An antibody meets mixed chemistry at this site on DCR65_00525, a UPF0102 protein from Gammaproteobacteria. Charged arginines, the polar backbone at the end of a helix and a hydrophobic patch lie close together, and whatever covers them must make up for the water it displaces.

Target sequence: MTRHVEPPAPPADQRHARGRAAEQAALTAAESAGFSLVARNYRCRRGEIDLILTDQGVLVFVEVRYRSHPAFGDGAASITATKRRRIIAAATHFLGTCYRRTLPPCRFDVVSVSPPNYRVDWIRNAFGLDF

Starting antibody Fv: VH: QVQLVQSGAEVKKPGASVKVSCKASGYTFEDYFMHWVRQAPGQGLEWIGYIDPDTGKPYYNQKFKNRVTMTRDTSTSTAYMELSRLRSEDTAVYYCARSDLGDSESYFAMDIWGQGTTLTVSS VL: DIQMTQSPSSLSASVGDRVTITCKASQSLRFLGLNLLNWYQQKPGKAPKLLIYAASTLQSGVPSRFSGSGSGTDFTLTISPVQAEDFATYYCQQNMSRPLTFGAGTKLELK

This is the structural model for those sequences.
């Protein structure tokens, strides 16, 4: 999908609303699958995480992406190294600030949300600290 | 140049308090946890706790929880550790050390240390 | 608390030797595909210096004669070949659980 450019261009808040709707679709899918919500839109100075969930005792850090059309042959979400570092920084901050004793089992998931109707494609264990 | 510079040596009597400072320079102070670690003469290293300088929230080793207070001043990029009700066994060198918040490879490792502050507690 | 057992407590070596220092944790240090085990070097009167993090990754500026290995609970620091500036005390340290804990140290002395 082109982003762009018809006069007048859609306001930036339509893109924000779409982002919020994609995040909500991911959360709804997660809750239907038995995950529990821990936090949304967790931020620190060095990064951010869209959703923090638990899945049967595992802490799941989730990046949610809205894709208006699939990238080329793209069945899996691709996250840049810079974005992965930002997600890891926020997760590390969350663990250092909000957990008390032993680091819990964790994973990083990526969720792609796409038309039609905010279809959710969930990628478990999309990356680790050694990516 | 990344640097942690600590306040000077202290001599205290039992029952007193001490406050040690650690001024950071060469990096964004709020982006790294600040740890405090001590070393008694001839002994190994003992972790006291850390503070998140962005939020000001500390985490203490339970051994010290009732006697230690960690604070910071983001306007001067300075961390502080205060230890109260001093005993002779608190005689040690006290180090501050920063740890990464995960945008790099060091994952909580203490990569930069202050020069240490010697505390002597004697009657 | 996670206990860190370091051995030996001291050893003597000559320049050019290969030395190994071991560290055992009372619980697994695995986290997200890494082992949260660090090695520090400390010379008398100086602050500790980070050598290795995540069990096997050299800190920037650390010579390649230092290496770390191991996983889970059992870890090794290797220095090969030992140089004159390597005579110091070495500590392992875990980041898996608070309180963060160090091994008791291994003093490497010139033979």
């Amino acid at each position: 999908m082109t982003r762009h450019v018809e006069p007048p261009a859609p306001p930036a808040d339509q893109r924000h609303a779409r982002g919020r709707a994609a995040e909500q679709a991911a959360l709804t899918a997660a809750e239907s699958a038995g995950f529990s919500l821990v936090a949304r839109n967790y931020r620190c100075r060095r990064g951010e995480i869209d959703l923090i969930l638990t899945d049967q005792g595992v802490l799941v850090f989730v990046e949610v992406r809205y894709r208006s059309h699939p990238a080329f042959g793209d069945g899996a979400a691709s996250i840049t190294a810079t974005k992965r570092r930002r997600i890891i920084a926020a997760a590390t901050h969350f663990l250092g600030t909000c957990y008390r004793r032993t680091l819990p089992p964790c994973r990083f998931d990526v969720v792609s949300v796409s038309p039609p109707n905010y279809r959710v494609d969930w990628i478990r264990n999309a990356f680790g600290l050694d990516f | 140049q990344v640097q942690l510079v600590q306040s000077g040596a202290e001599v205290k009597k039992p029952g007193a308090s001490v406050k040690v400072s650690c001024k950071a320079s060469g990096y964004t102070f709020e982006d790294y946890f600040m740890h405090w670690v001590r070393q008694a003469p001839g002994q190994g290293l003992e972790w006291i706790g850390y503070i998140d300088p962005d939020t000001g929230k500390p985490y203490y080793n339970q051994k010290f929880k009732n006697r230690v207070t960690m604070t910071r001043d983001t306007s001067t990029s300075t961390a502080y550790m205060e230890l109260s009700r001093l005993r002779s066994e608190d005689t040690a060198v006290y180090y501050c050390a920063r740890s990464d918040l995960g945008d790099s490879e060091s994952y909580f490792a203490m990569d930069i240390w202050g020069q240490g502050t010697t505390l002597t507690v004697s009657s | 608390d996670i206990q860190m057992t370091q051995s030996p407590s001291s050893l003597s070596a000559s320049v050019g030797d290969r030395v190994t220092i071991t560290c055992k944790a009372s619980q697994s240090l695995r986290f997200l595909g890494l082992n949260l085990l660090n090695w520090y070097q400390q010379k008398p009167g100086k602050a500790p210096k980070l050598l290795i993090y995540a069990a096997s990754t050299l800190q920037s500026g650390v010579p390649s004669r230092f290496s770390g290995s191991g996983s889970g609970t059992d870890f090794t620091l290797t220095i090969s070949p030992v140089q004159a500036e390597d005579f110091a005390t070495y500590y392992c340290q875990q980041n898996m659980s608070r309180p963060l804990t160090f091994g008791a140290g291994t003093k490497l002395e010139l033979k």

Every structure and binding effect described here is computed, not measured. Numbering is sequential along each chain and follows no antibody scheme. Antibody residues are marked heavy or light, and the others belong to the target. Each variant is compared with its parent, the best design so far.

## Heavy 33, light 32 and 96

What does heavy Phe33Tyr with light Leu32Phe/Met96Phe do? Heavy Phe33 rests on target Gly96, light Leu32 on Cys106, Phe108 and Leu129, and light Met96 on Thr102 and Leu103.

Predicted binding is much weaker, and the parent stays. The variant cannot be placed reliably on the target. Added aromatic bulk may crowd the interface, but no single substitution can be blamed.

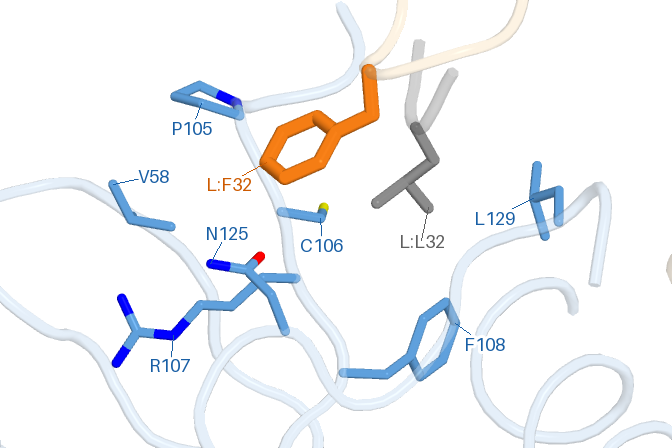
Light Leu32Phe is laid onto the parent's pose near target Cys106, Phe108 and Leu129, with the old side chain gray, the new one orange and the target blue. Each close-up shows one of several predicted models, with close polar atoms joined by dashes; some don't hold up in repeat predictions, and the text doesn't count them.

## Heavy 31 and light 98

How does heavy Asp31Glu with light Arg98Leu fare? Heavy Asp31 forms a salt bridge with target Arg45, while light Arg98 hydrogen-bonds to the backbone of Gly96, Tyr99, Arg100 and Arg101.

Predicted affinity decreases sharply, so neither is kept. No dependable pose emerges. A leucine side chain cannot donate hydrogen bonds, and the longer glutamate may misplace its charge, so either could contribute.

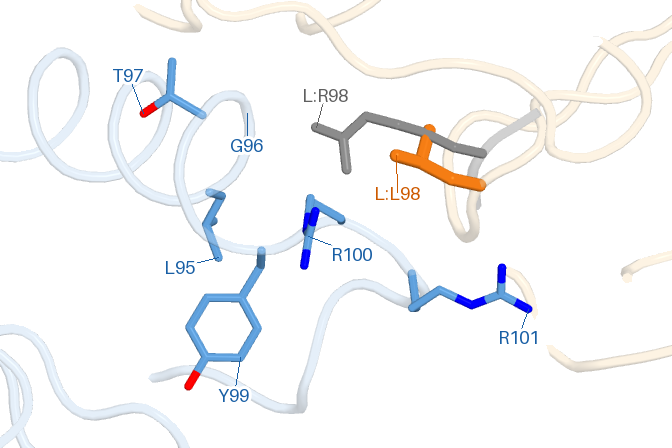
Light Arg98Leu is shown with target Gly96, Tyr99, Arg100 and Arg101.

## Heavy 52 and 101

What follows from heavy Asp52Thr/Leu101Ser? Both original residues meet target His93, the aspartate through a hydrogen bond and the leucine through packing.

Predicted binding is improved, and this variant becomes the parent. Heavy Thr52 lies against Thr97, and heavy Ser101 makes a backbone-to-backbone hydrogen bond with His93. Heavy Asp54 now bonds to His93 too, although heavy Asp103 loses its salt bridge to Arg46. The smaller serine may let CDR-H3 approach the helix, but the two effects are not separated.

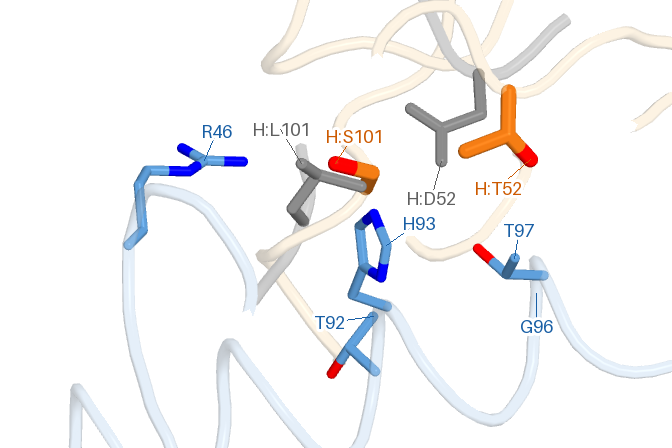
Heavy Asp52Thr/Leu101Ser appears beside target Arg46, His93 and Thr97.

## Heavy 102

What does one methyl group do in heavy Gly102Ala? The glycine only grazes target Arg46, Ile88, Ala89 and Thr92.

Predicted affinity increases, and the alanine is carried forward. It nestles against Ala89, and heavy Ser101 gains a hydrogen bond to Arg46, though some CDR-H2 contacts lapse. The methyl probably fills a small gap and may also steady the loop.

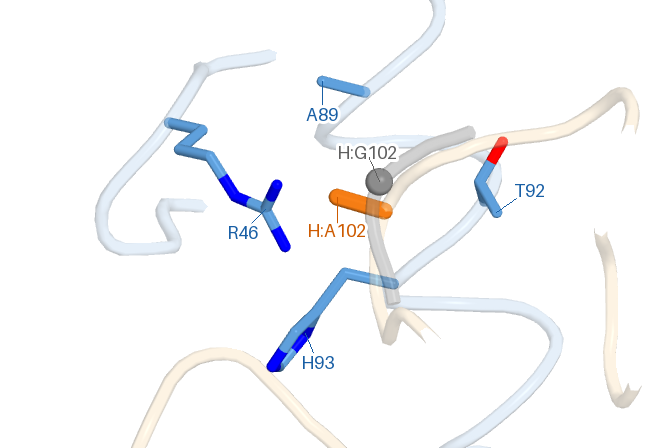
Heavy Gly102Ala is drawn with target Arg46, Ala89, Thr92 and His93.

## Heavy 54, light 32 and 97

How does heavy Asp54Ala with light Leu32Trp/Ser97Asp compare? Heavy Asp54 hydrogen-bonds to target His93, light Leu32 touches Cys106 and Leu129, and light Ser97 bonds to Thr102 and the Arg101 backbone.

The parent stands, as predicted binding is greatly reduced. Without a trustworthy pose the cause is uncertain. A lost hydrogen bond, a bulky ring and a newly buried charge are all candidates.

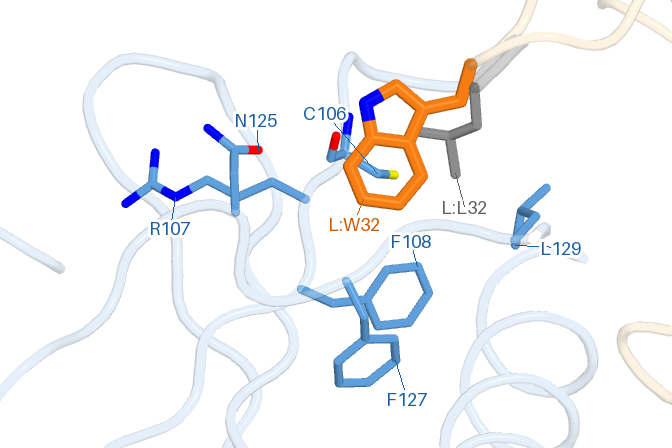
Light Leu32Trp is overlaid on the parent's pose near target Cys106, Phe108 and Leu129.

## Heavy 101 and 102, light 99

What happens with heavy Ser101Leu/Ala102Gly and light Pro99His? Heavy Ser101 bonds to target Arg46 and His93, heavy Ala102 meets Ala89, and light Pro99 hardly reaches Arg101.

Predicted binding is far weaker, and the variant is dropped. Heavy Leu101 touches His93 without either hydrogen bond, heavy Gly102 gives up the packing on Ala89, and heavy Asp31 loses a salt bridge to Arg46. Undoing the earlier CDR-H3 substitutions is a likely cause. Light His99 remains peripheral, though removing proline could alter its loop.

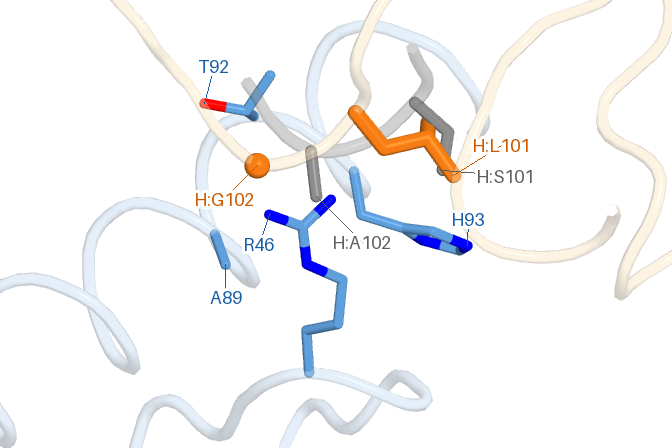
Heavy Ser101Leu/Ala102Gly is shown with target Arg46, Ala89 and His93.

## Heavy 107

What is the effect of heavy Tyr107Leu? The tyrosine contacts target Thr92, Leu95, Gly96 and Leu103, and hydrogen-bonds to the backbone of Leu95 and Gly96.

Predicted binding is essentially unchanged, and tyrosine stays. Leucine keeps only the Thr92 contact, but heavy Lys57 and heavy Tyr59 gain bonds to the backbone of Thr97 and Arg100, respectively, which may compensate.

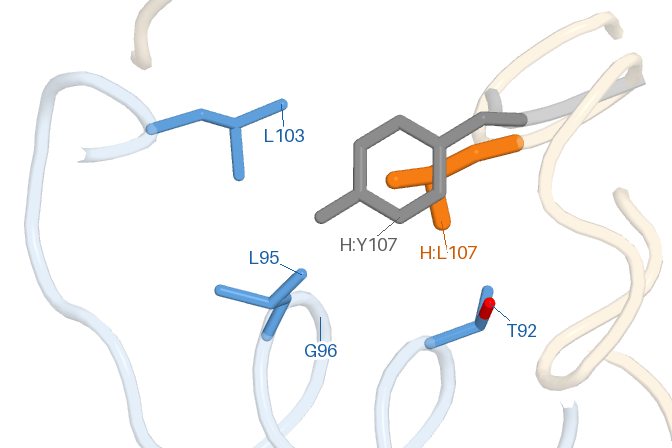
Heavy Tyr107Leu appears with target Thr92, Leu95, Gly96 and Leu103.

## Heavy 50 and 101

How do the new charges of heavy Tyr50Glu/Ser101Arg behave? The tyrosine bonds to the backbone of target Gly96, and the serine to Arg46 and His93.

Predicted affinity decreases, leaving the parent in place. Heavy Glu50 finds no lasting partner. Heavy Arg101 bonds to His93 and Thr97, but both it and heavy Asp31 are disengaged from Arg46. The added positive charge may repel that target arginine, and the missing tyrosine may also matter.

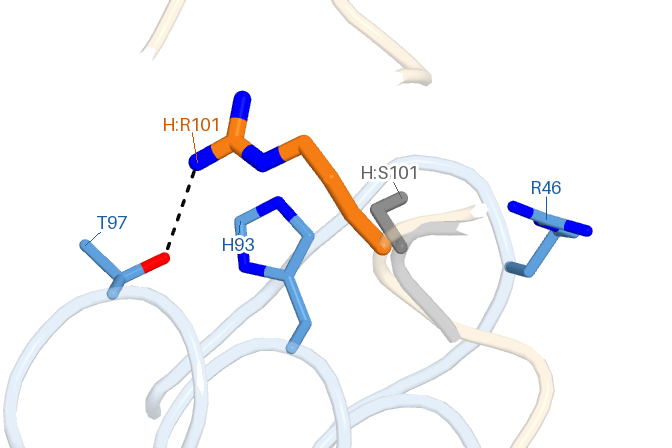
Heavy Ser101Arg is drawn near target Arg46, His93 and Thr97.

## Heavy 101 and light 32

What if heavy Ser101Arg is paired with light Leu32Trp? The serine engages target Arg46 and His93, and the leucine Cys106 and Leu129.

This pair makes predicted binding much weaker and is not kept. Light Trp32 spreads over Phe61, Leu95, Cys106, Phe108 and Leu129, and heavy Arg101 holds His93, yet heavy Asp31 again loses Arg46. Broader hydrophobic contact apparently fails to offset that loss, and the large ring may itself strain the fit.

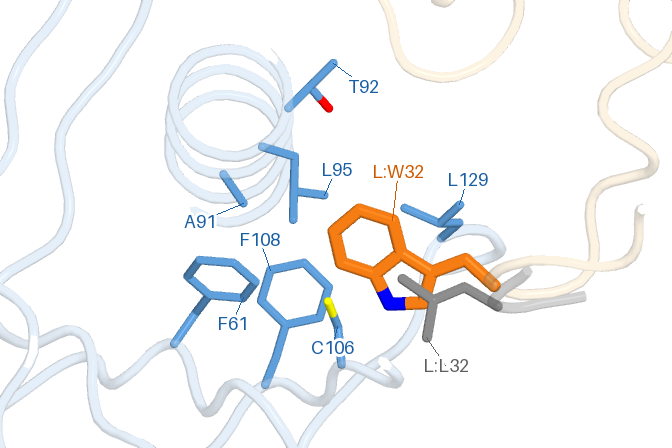
Light Leu32Trp is shown among target Phe61, Leu95, Cys106, Phe108 and Leu129.

## Heavy 103

What does heavy Asp103His change? In the parent, the aspartate merely brushes target Thr92.

Predicted affinity holds about level, and aspartate remains. Histidine is just as lightly engaged with Thr92, which suggests that this side chain contributes little here.

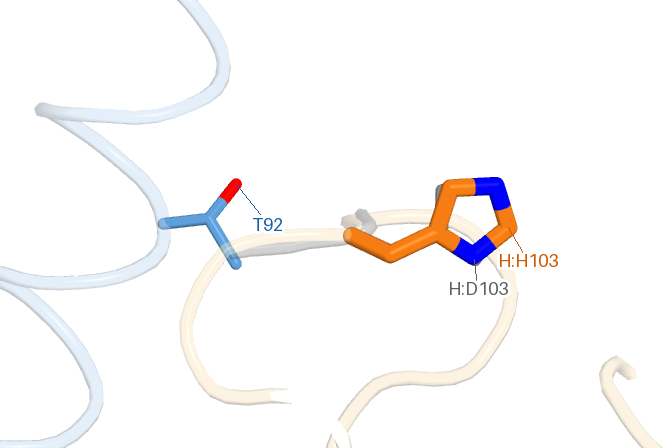
Heavy Asp103His appears beside target Thr92.

## Heavy 33

How does heavy Phe33Ser fare? The phenylalanine ring covers target Gly96.

Predicted binding is severely reduced, so the ring stays. Serine makes no persistent contact, and heavy Ser101 loses its bonds to Arg46 and His93. Glycine leaves a flat stretch of helix exposed, and a ring lying there probably helps align the neighbouring polar groups.

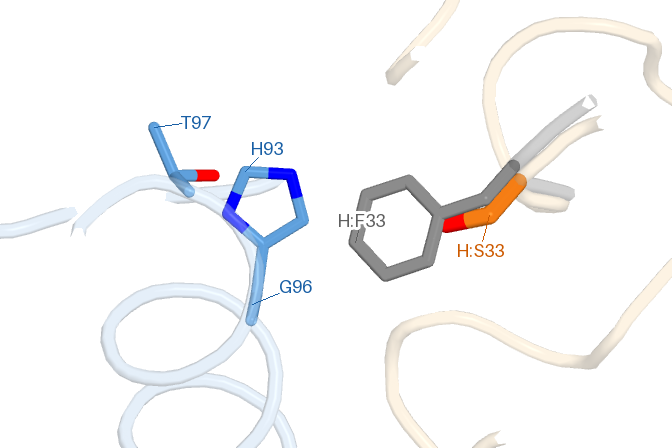
Heavy Phe33Ser is drawn with target His93, Gly96 and Thr97.

## Heavy 104, light 32 and 95

What comes of heavy Ser104Pro with light Leu32Met/Asn95Gly? Heavy Ser104 touches target Leu129, light Leu32 meets Cys106 and Leu129, and light Asn95 skims Leu103.

Predicted binding is stronger, and all three enter the parent. Heavy Pro104 adds contact with Ile88 and light Met32 with Phe108, while light Gly95 stays marginal. Proline may firm up its loop and flexible methionine may mould to the hydrophobic patch, but the credit belongs to the set.

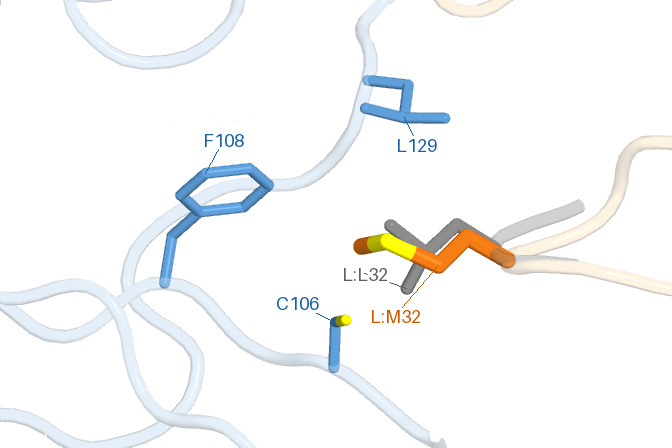
Light Leu32Met is shown with target Cys106, Phe108 and Leu129.

## Heavy 54

What does a longer acid do in heavy Asp54Glu? The aspartate hydrogen-bonds to target His93.

Predicted binding is about the same, and the parent is retained. Glutamate keeps that bond, touches Cys44 and Arg45, and bonds to the Arg45 backbone. The contacts do not explain why no gain follows.

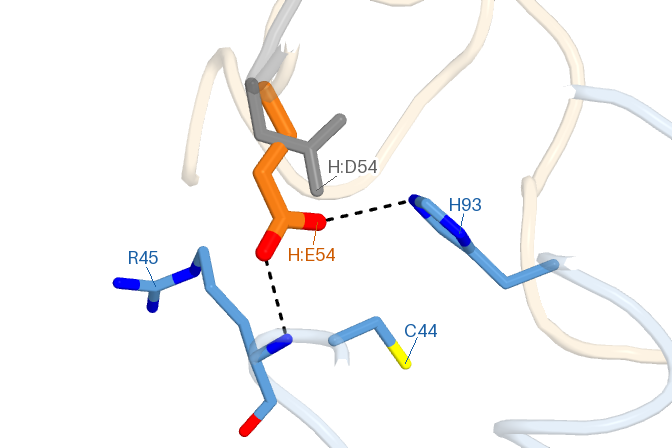
Heavy Asp54Glu appears near target Cys44, Arg45 and His93.

## Heavy 104

How does heavy Pro104Met compare? The proline sits against target Ile88 and Leu129.

There is little change in predicted affinity, so proline stays. Methionine contacts Ala91, Thr92 and Leu129, and its backbone bonds to Thr92. These contacts may balance the loss of Ile88 and of proline's rigidity.

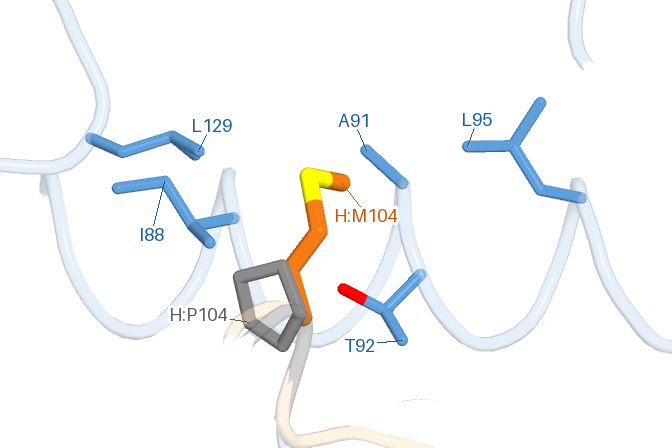
Heavy Pro104Met is drawn with target Ile88, Ala91, Thr92 and Leu129.

## What the predictions favor

The best design carries heavy Asp52Thr/Leu101Ser/Gly102Ala/Ser104Pro and light Leu32Met/Asn95Gly, and its predicted binding is far stronger than the starting antibody's.

Final sequence: VH: QVQLVQSGAEVKKPGASVKVSCKASGYTFEDYFMHWVRQAPGQGLEWIGYITPDTGKPYYNQKFKNRVTMTRDTSTSTAYMELSRLRSEDTAVYYCARSDSADPESYFAMDIWGQGTTLTVSS VL: DIQMTQSPSSLSASVGDRVTITCKASQSLRFMGLNLLNWYQQKPGKAPKLLIYAASTLQSGVPSRFSGSGSGTDFTLTISPVQAEDFATYYCQQGMSRPLTFGAGTKLELK

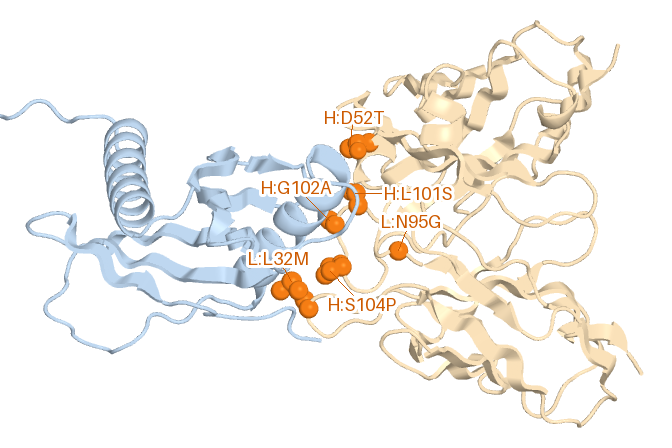
The final complex has the target in pale blue, the antibody in pale orange and the substituted side chains as orange spheres.

Along the target helix, the predictions favor a phenyl ring at heavy 33 over Gly96 and an alanine at heavy 102 against Ala89, both supported by single substitutions. They also favor a small polar residue at heavy 101 and threonine at heavy 52, with aspartates at heavy 31 and 100 pairing with Arg46.

The best model covers the hydrophobic patch around Leu103, Cys106, Phe108 and Leu129 with light Phe31, light Met32, light Met96 and heavy Pro104. Light Ser97 and light Arg98 hydrogen-bond to the exposed backbone at and beyond the helix end. Heavy 54, 103, 104 and 107 each tolerate the single replacement tried.

The predictions argue against removing the heavy 33 ring or disturbing the bonds to Arg46. Less certainly, since these appear only in combinations, they disfavor large residues at heavy 101, aromatics at light 32 and loss of light Arg98. Extra contacts alone do not ensure stronger predicted binding.